# Mutating a minibinder against a Stenotrophomonas RES protein

Our target is a RES family NAD+ phosphorylase from Stenotrophomonas, or possibly one domain of it. The site combines a helix, neighboring loops and a stretch near the C-terminus, and our 63-residue minibinder faces it mainly with two helices.

Target sequence: MRLARIGSTGPTWAPDDMTGAGAATSPGRWNREGERVIYAAPSLAMAVLETAAHIDDSGLPLNKYVIEIDVPDEVWAARLIVSVHTLPVGWDAIPHGMVSIDTGSNWYAGGAHAIIELPSAIVPEETIVLINAQHADSRRMRAQATRRLQYNLLFRER

Starting binder: MEKRIKLTKEEYEKFLKLAKQFAKRHDEKMKEKLAAIVKALVKENPDEESDKFFKELEKVLNQ

Co-folded model of the target and the binder:
Amino acid sequence: MRLARIGSTGPTWAPDDMTGAGAATSPGRWNREGERVIYAAPSLAMAVLETAAHIDDSGLPLNKYVIEIDVPDEVWAARLIVSVHTLPVGWDAIPHGMVSIDTGSNWYAGGAHAIIELPSAIVPEETIVLINAQHADSRRMRAQATRRLQYNLLFRER
Amino acid sequence: MEKRIKLTKEEYEKFLKLAKQFAKRHDEKMKEKLAAIVKALVKENPDEESDKFFKELEKVLNQ
């Protein structure tokens, strides 16, 4: 299985980081501070849509990269799949609340699955993919930055 | 490398499908952000295929 994400350089991590340091420092919808989670998507298109929802309009998303994550088929097959129909009301709130945070944190702390596939709050008919960087099977995945995005150069230069 | 230097036909089709769903749910500001990111994505290897895709994407977002 090949996952996609839009990654950036941080103070202590490369854009293809598999330690989950980015989300541990600045949590998303599904994790708490300190939880080493990697946010990905099953397609580049979905990764781009998720990124669009989070970029503020200050227009300076420098050092963004397209990241490919290769997941062994058996690791992918062992993923936890969460249906939109099983999620409590409020999972898709904007801004996000405790319902989605608790769901993701329980999966992370439980440690049984390296991967959870969740509905997208942005396009609920589609899914996103989270990786627990502390799970042993995360070491069997390979991440590679494939290209750099220069978002502000295309849209802000007139 | 044969990696994601260029979008596949399947990826183009997936983008257009998702853009249609996205356009139904999000405002003009969000659609503008999506268009900008996709434009940045195709800039590195501009060609006739990517130009056609981007024009079709903008059409879908503005419906």

Every structure and effect here is a model's prediction, untested by experiment. We compare each variant with the baseline, the best design so far. Mutations are always in the binder, and the partners they touch belong to the target.

## His26→Val

We begin in the loop between the binder's helices, where His26 rests against target Ile122 and hydrogen-bonds to its backbone. Valine here is predicted to destabilize the complex. It only grazes Ile122, and its side chain cannot form that bond, which probably explains the loss.

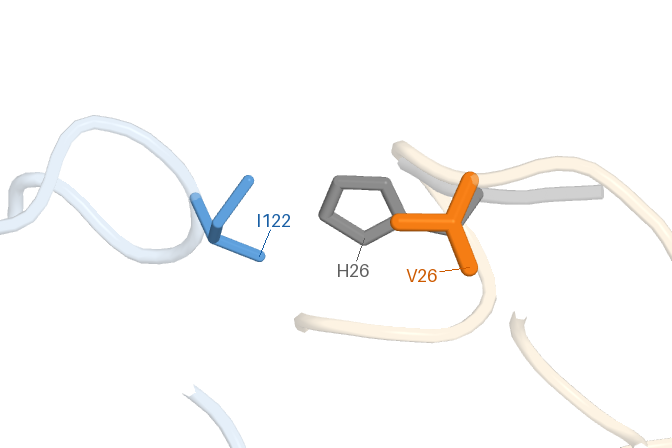
His26→Val beside Ile122, with the old side chain gray, the new one orange and target residues blue. Dashes in these pictures mark polar contacts in a single prediction; only those that persist from model to model count as bonds in the text.

## Leu18→Glu

Leu18, in the first helix, nestles against target Ala45, Met46, Leu49 and Glu126. With glutamate, computed binding goes down sharply. No reliable pose emerges, but a negative charge among nonpolar groups and beside Glu126 is plausibly costly.

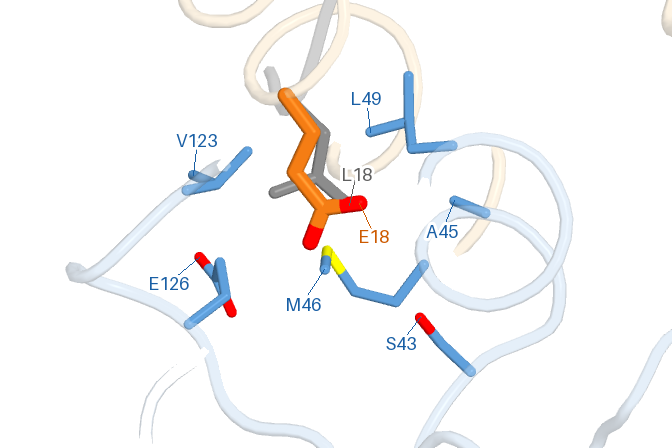
Leu18→Glu with target Ala45, Met46, Leu49 and Glu126.

## Ile37→Leu

In the second helix, Ile37 contacts target Val48, Thr51, Ala52, Ile55 and Tyr151. Its isomer leucine is predicted to stabilize the complex and joins the baseline. The partners are unchanged, so they don't explain the gain; leucine may fit more comfortably, and it generally suits helices better.

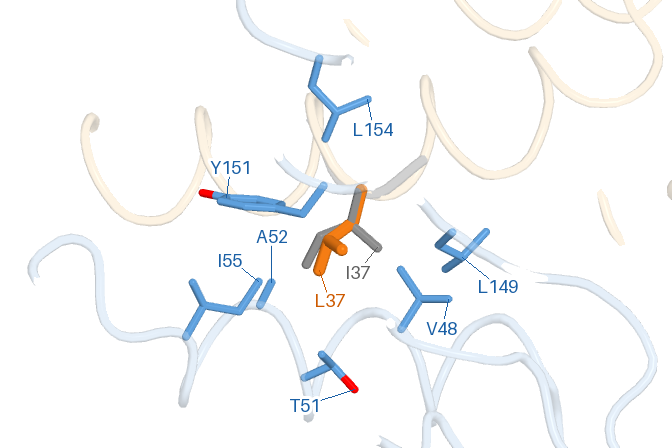
Ile37→Leu among target Val48, Thr51, Ala52, Ile55 and Tyr151.

## Ile5→Lys and Asp27→Ser

Ile5, near the binder's N-terminus, lies against target Arg147, while Asp27, in the connecting loop, has no lasting partner. Computed binding goes up, and we carry both mutations forward. Lys5 stays against Arg147, with a backbone hydrogen bond, and forms a salt bridge to Glu68, although it also approaches the like-charged Arg2. Ser27 remains free of the target. The bridge may help, but we cannot apportion the credit.

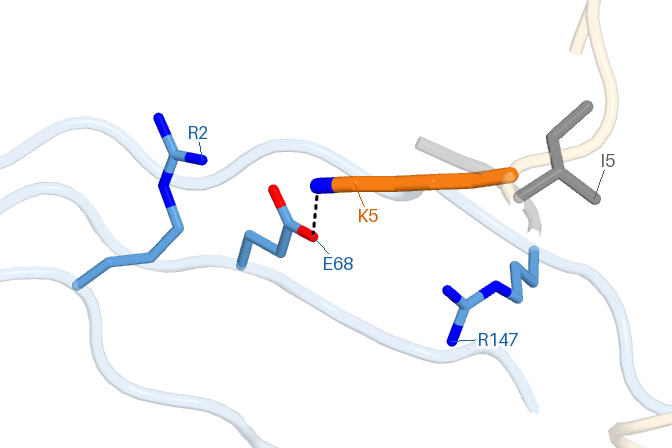
Ile5→Lys with target Arg2, Glu68 and Arg147.

## Met1→His

The binder's first residue just brushes target Ala145 and Thr146. Histidine is predicted to be helpful, so it enters the baseline. It makes no persistent contact itself, though binder Ala36 now settles against Tyr151. Any benefit seems indirect.

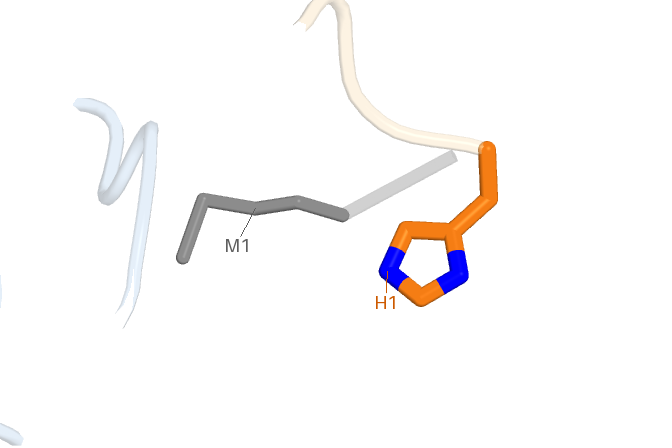
Met1→His, with the old binder laid onto the new pose and no target residue close enough to draw.

## Leu18→Asp and Lys33→Arg

Leu18 sits against target Ala45, Met46, Leu49 and Glu126; Lys33, in the second helix, touches Ala52 and Asp57 and hydrogen-bonds to the Ile55 backbone. The pair is predicted to destabilize the complex severely. Asp18 loses Ala45 and Met46 and puts its charge near Glu126, while Arg33 trades the hydrogen bond for a salt bridge to Asp57. The earlier glutamate makes aspartate our suspect, but arginine may contribute.

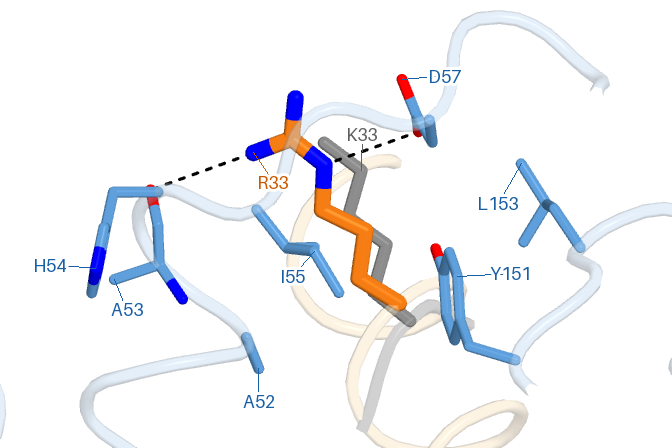
Lys33→Arg near target Ala52, Ile55 and Asp57.

## Ala36→Glu

Ala36, in the second helix, lies against target Tyr151 and Arg156. Glutamate is predicted to be harmful. It keeps Tyr151 but loses Arg156, despite their opposite charges, and binder Leu34 parts from Val48. Perhaps a larger side chain nudges the helix out of place.

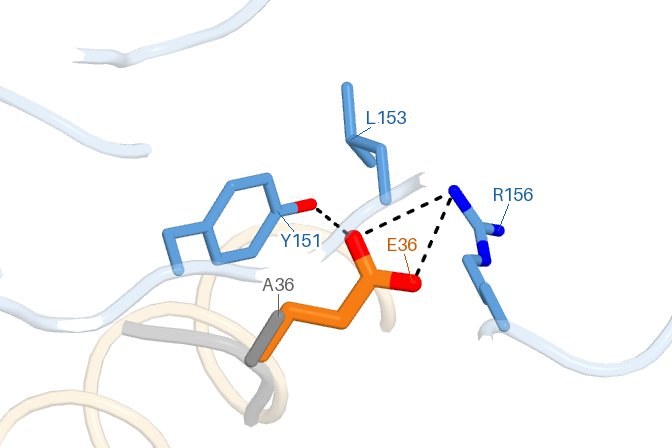
Ala36→Glu with target Tyr151, Leu153 and Arg156.

## Met30→Ile and Lys43→Val

Both positions are in the second helix: Met30 skims target Ala52 and Ala53, and Lys43 skims Arg158. Computed binding goes down steeply. Ile30 keeps its light contacts, Val43 has no steady partner, and binder Leu37 loses Tyr151. Two beta-branched residues might strain the helix, though this variant cannot separate them.

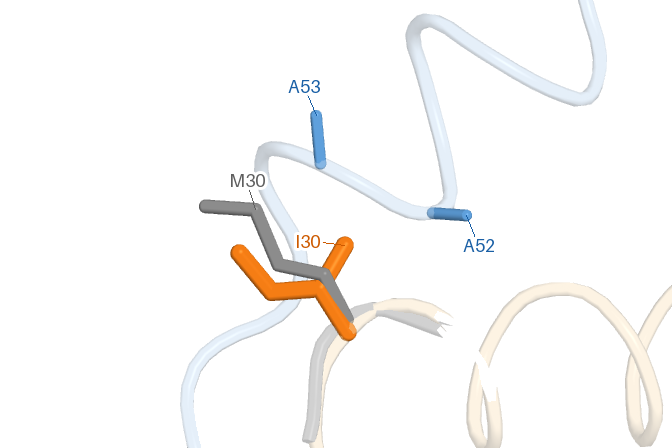
Met30→Ile beside target Ala52 and Ala53.

## Lys43→Val

Now we change only Lys43, with its glancing contact to target Arg158. This too is predicted to be very harmful, so a large loss does not require Ile30. Valine makes no lasting contact, and binder Ala36 loses Tyr151. So faint an original contact hardly explains the drop; valine's weak helix preference may matter.

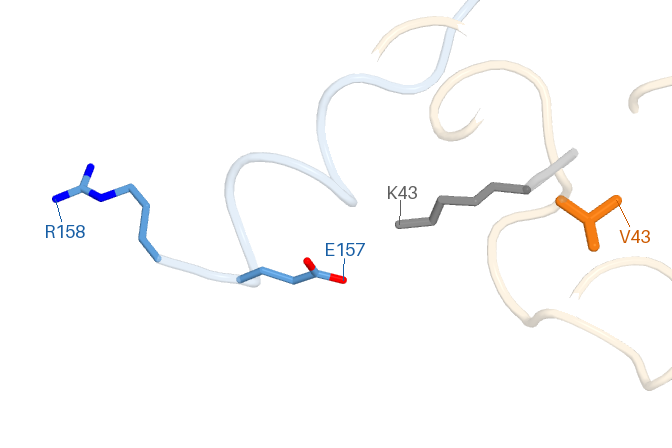
Lys43→Val near target Glu157 and Arg158.

## Ala36→Val

We return to Ala36, against target Tyr151 and Arg156. The prediction is that valine destabilizes the complex. Like glutamate, it retains only Tyr151, and binder Leu37 loses that ring. With charged and nonpolar replacements both faring worse, limited room is a reasonable inference.

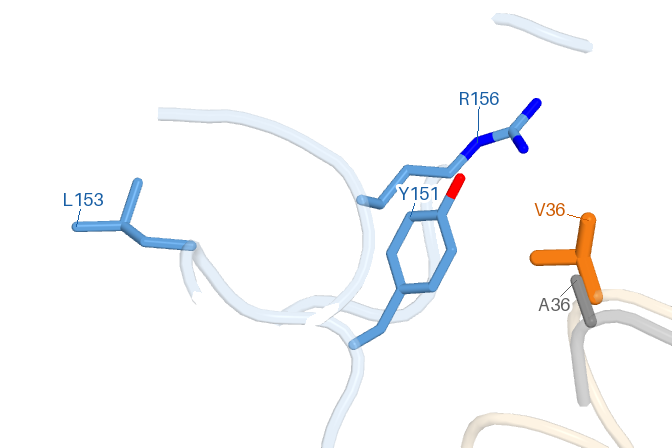
Ala36→Val with target Tyr151, Leu153 and Arg156.

## Leu18→His

Here again is Leu18, against target Ala45, Met46, Leu49 and Glu126. Histidine sends computed binding far down, and the model cannot place the binder with confidence. Since histidine is usually neutral, negative charge is unlikely to be the whole problem here; the patch seems to need a hydrophobic side chain.

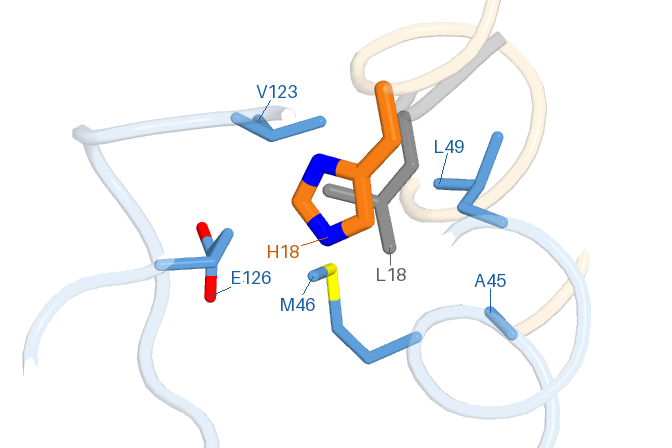
Leu18→His with target Ala45, Met46, Leu49 and Glu126.

## Lys43→Asn and Glu44→Leu

These second-helix neighbors lightly touch target Arg158 and Arg148, respectively. Together the mutations are predicted to be harmful. The new leucine leans on Arg147 and Arg148, Asn43 finds no steady partner, and binder Ala36 loses Tyr151. Asparagine, like valine, is a poor helix former, but either mutation could be responsible.

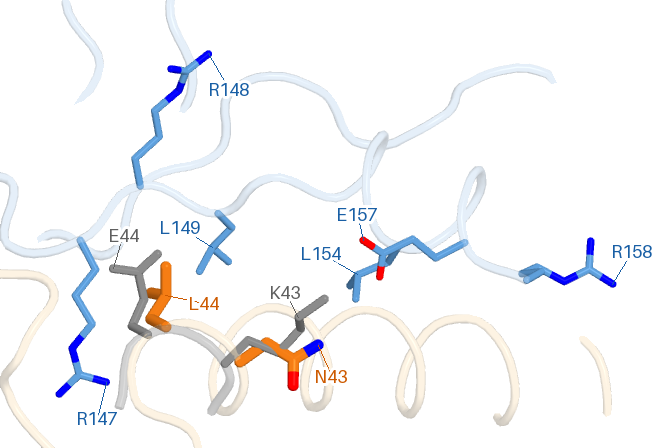
Lys43→Asn and Glu44→Leu near target Arg147, Arg148 and Arg158.

## His26→Tyr

His26 offers target Ile122 both a ring and a hydrogen bond to its backbone. Tyrosine is predicted to destabilize the complex greatly. It still lies against Ile122, but the bond is gone, suggesting that a ring alone is insufficient and this one may be too large.

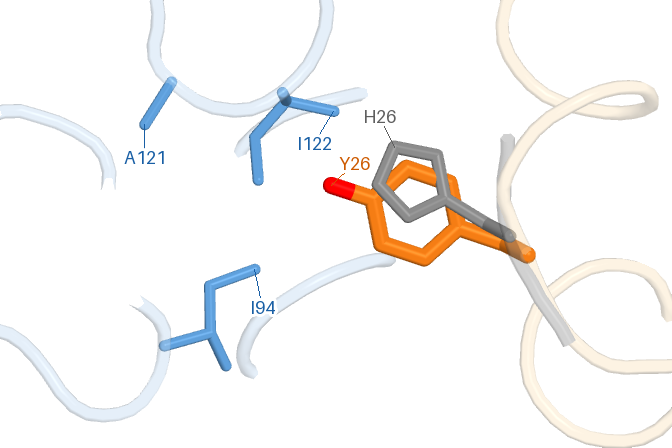
His26→Tyr with target Ile94, Ala121 and Ile122.

## Lys14→Asp and Leu34→Ala

Lys14, in the first helix, touches target Ala45 and forms a salt bridge with Glu126. Leu34, in the second, covers Val48, Leu49 and Ala52. For this variant, computed binding goes down. Asp14 loses the bridge, Ala34 only grazes Leu49 and Ala52, and binder Leu18 loses Leu49. Small gains elsewhere apparently cannot compensate, and the charge reversal and the lost bulk are both plausible causes.

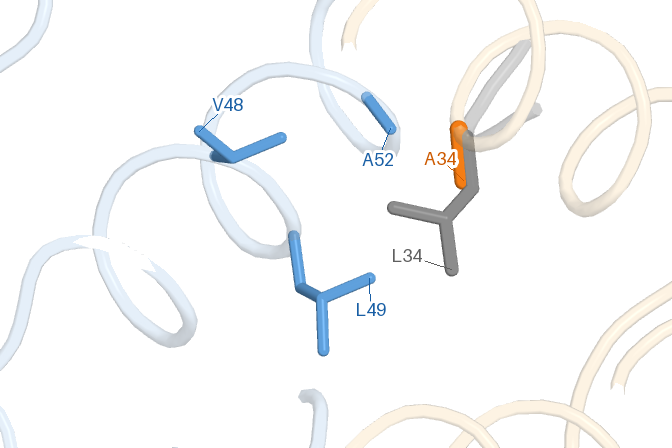
Leu34→Ala with target Val48, Leu49 and Ala52.

## Phe15→Trp

Phe15, in the first helix, rests on target Leu44, Ala45 and Val48. Tryptophan is predicted to be very harmful. We get no trustworthy pose to inspect, but the bigger ring may not fit against the target helix.

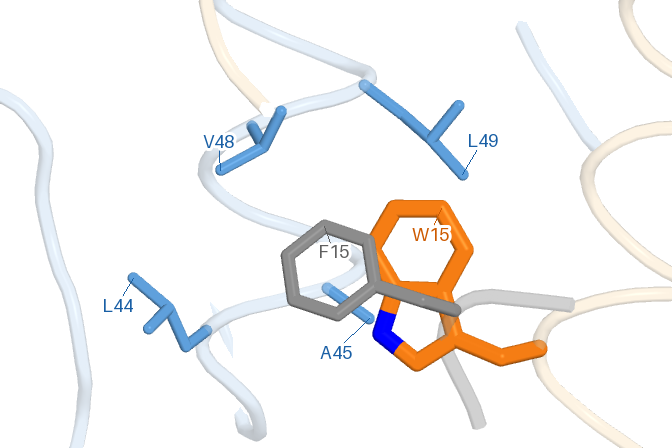
Phe15→Trp with target Leu44, Ala45, Val48 and Leu49.

## Arg25→Asn

At the end of the first helix, Arg25 lies along target Pro124 and forms a salt bridge with Glu125. Computed binding goes down dramatically with asparagine. Both contacts disappear, presumably because it has neither the reach nor the positive charge.

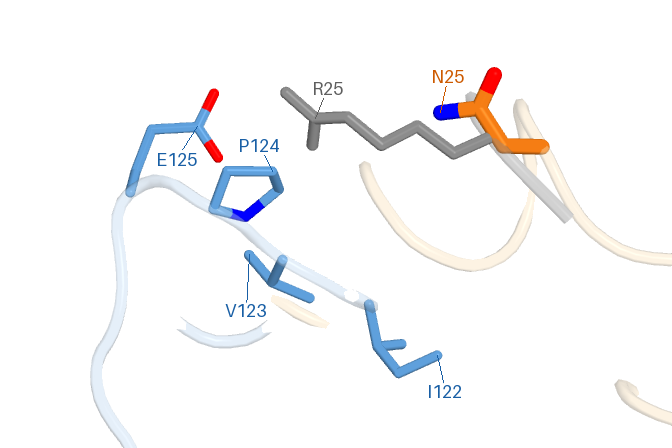
Arg25→Asn beside target Pro124 and Glu125.

## Glu44→Asn

Binder Glu44 has only a light contact with target Arg148. Asparagine is predicted to destabilize the complex heavily. It brushes Arg147 instead, and binder Leu41 gains a backbone hydrogen bond there. However, binder Lys29 loses its salt bridge to Asp57, Leu34 loses Val48, and Ala36 loses Tyr151. The second helix may have shifted, and removing a negative charge near arginines could also count.

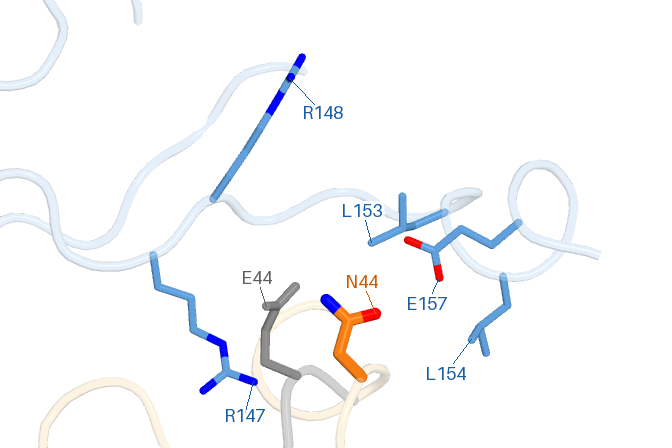
Glu44→Asn near target Arg147 and Arg148.

## His26→Asn

His26, with its hydrogen bond to the target Ile122 backbone, now becomes another potential donor. The mutation is predicted to be harmful. Asparagine makes only faint contact with Ile122 and no bond. Every replacement tried here loses that bond, so histidine's particular geometry probably matters.

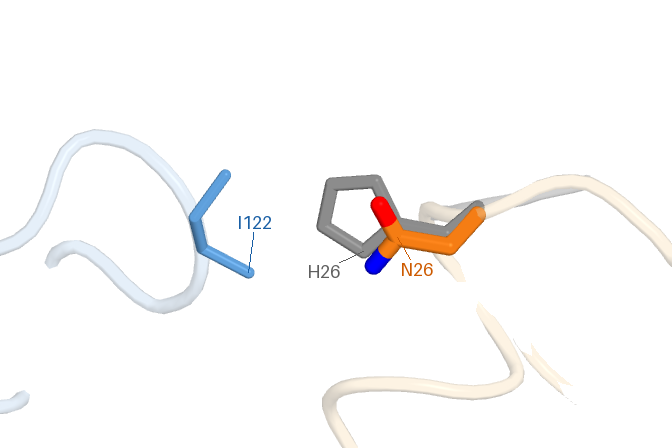
His26→Asn beside target Ile122.

## Glu11→Gln

Glu11, in the first helix, grazes target Leu44. With glutamine, computed binding goes down. The contact is just as light as before, so it leaves the result unexplained.

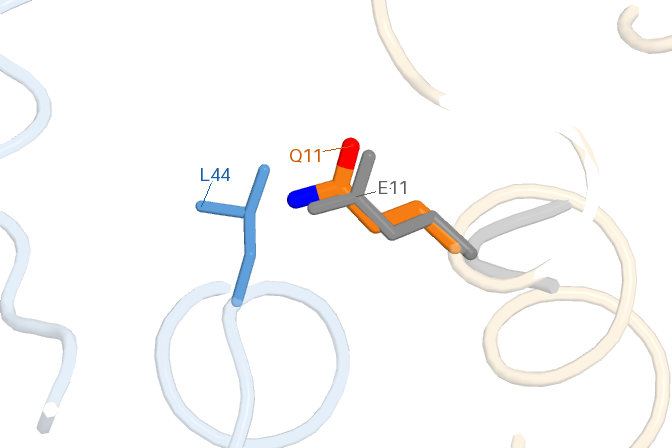
Glu11→Gln beside target Leu44.

## The resulting design

The best design carries Met1→His, Ile5→Lys, Asp27→Ser and Ile37→Leu. It is predicted to bind far better than the starting binder, with a confidently modelled interface. Lys5 keeps its backbone bond to target Arg147, although its salt bridge to Glu68 does not persist in this model.

Final binder: HEKRKKLTKEEYEKFLKLAKQFAKRHSEKMKEKLAALVKALVKENPDEESDKFFKELEKVLNQ

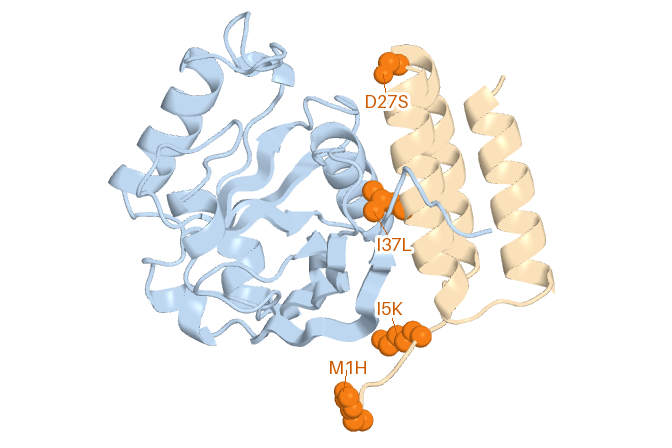
The whole final complex, with the target pale blue, the binder pale orange and side chains that differ from the start as orange spheres.

## What this target wants

The predictions favor a hydrophobic center laid over the target helix from Leu44 to Ala52. Binder Phe15, Leu18, Phe22, Leu34, Leu37 and Leu41 supply it, though Phe22 and Leu41 were never varied and Leu34 was changed only in a pair. Shape appears to count: phenylalanine is preferred to tryptophan at 15, leucine to isoleucine at 37, and little alanine is favored at 36, against target Tyr151.

Around that center, the predictions favor histidine at binder position 26 for the target Ile122 backbone, and a long, positive side chain at 25 for Glu125. The modelled interface also pairs binder Lys14 with Glu126, Lys29 with Asp57, and Lys33 with the Ile55 backbone, though no variant isolates these.

The predictions argue against polar or acidic residues at binder position 18, extra bulk at 15 and 36, and poor helix formers at 43 and 44. They also favor keeping binder Glu11, Lys43 and Glu44, even though these hardly touch the target.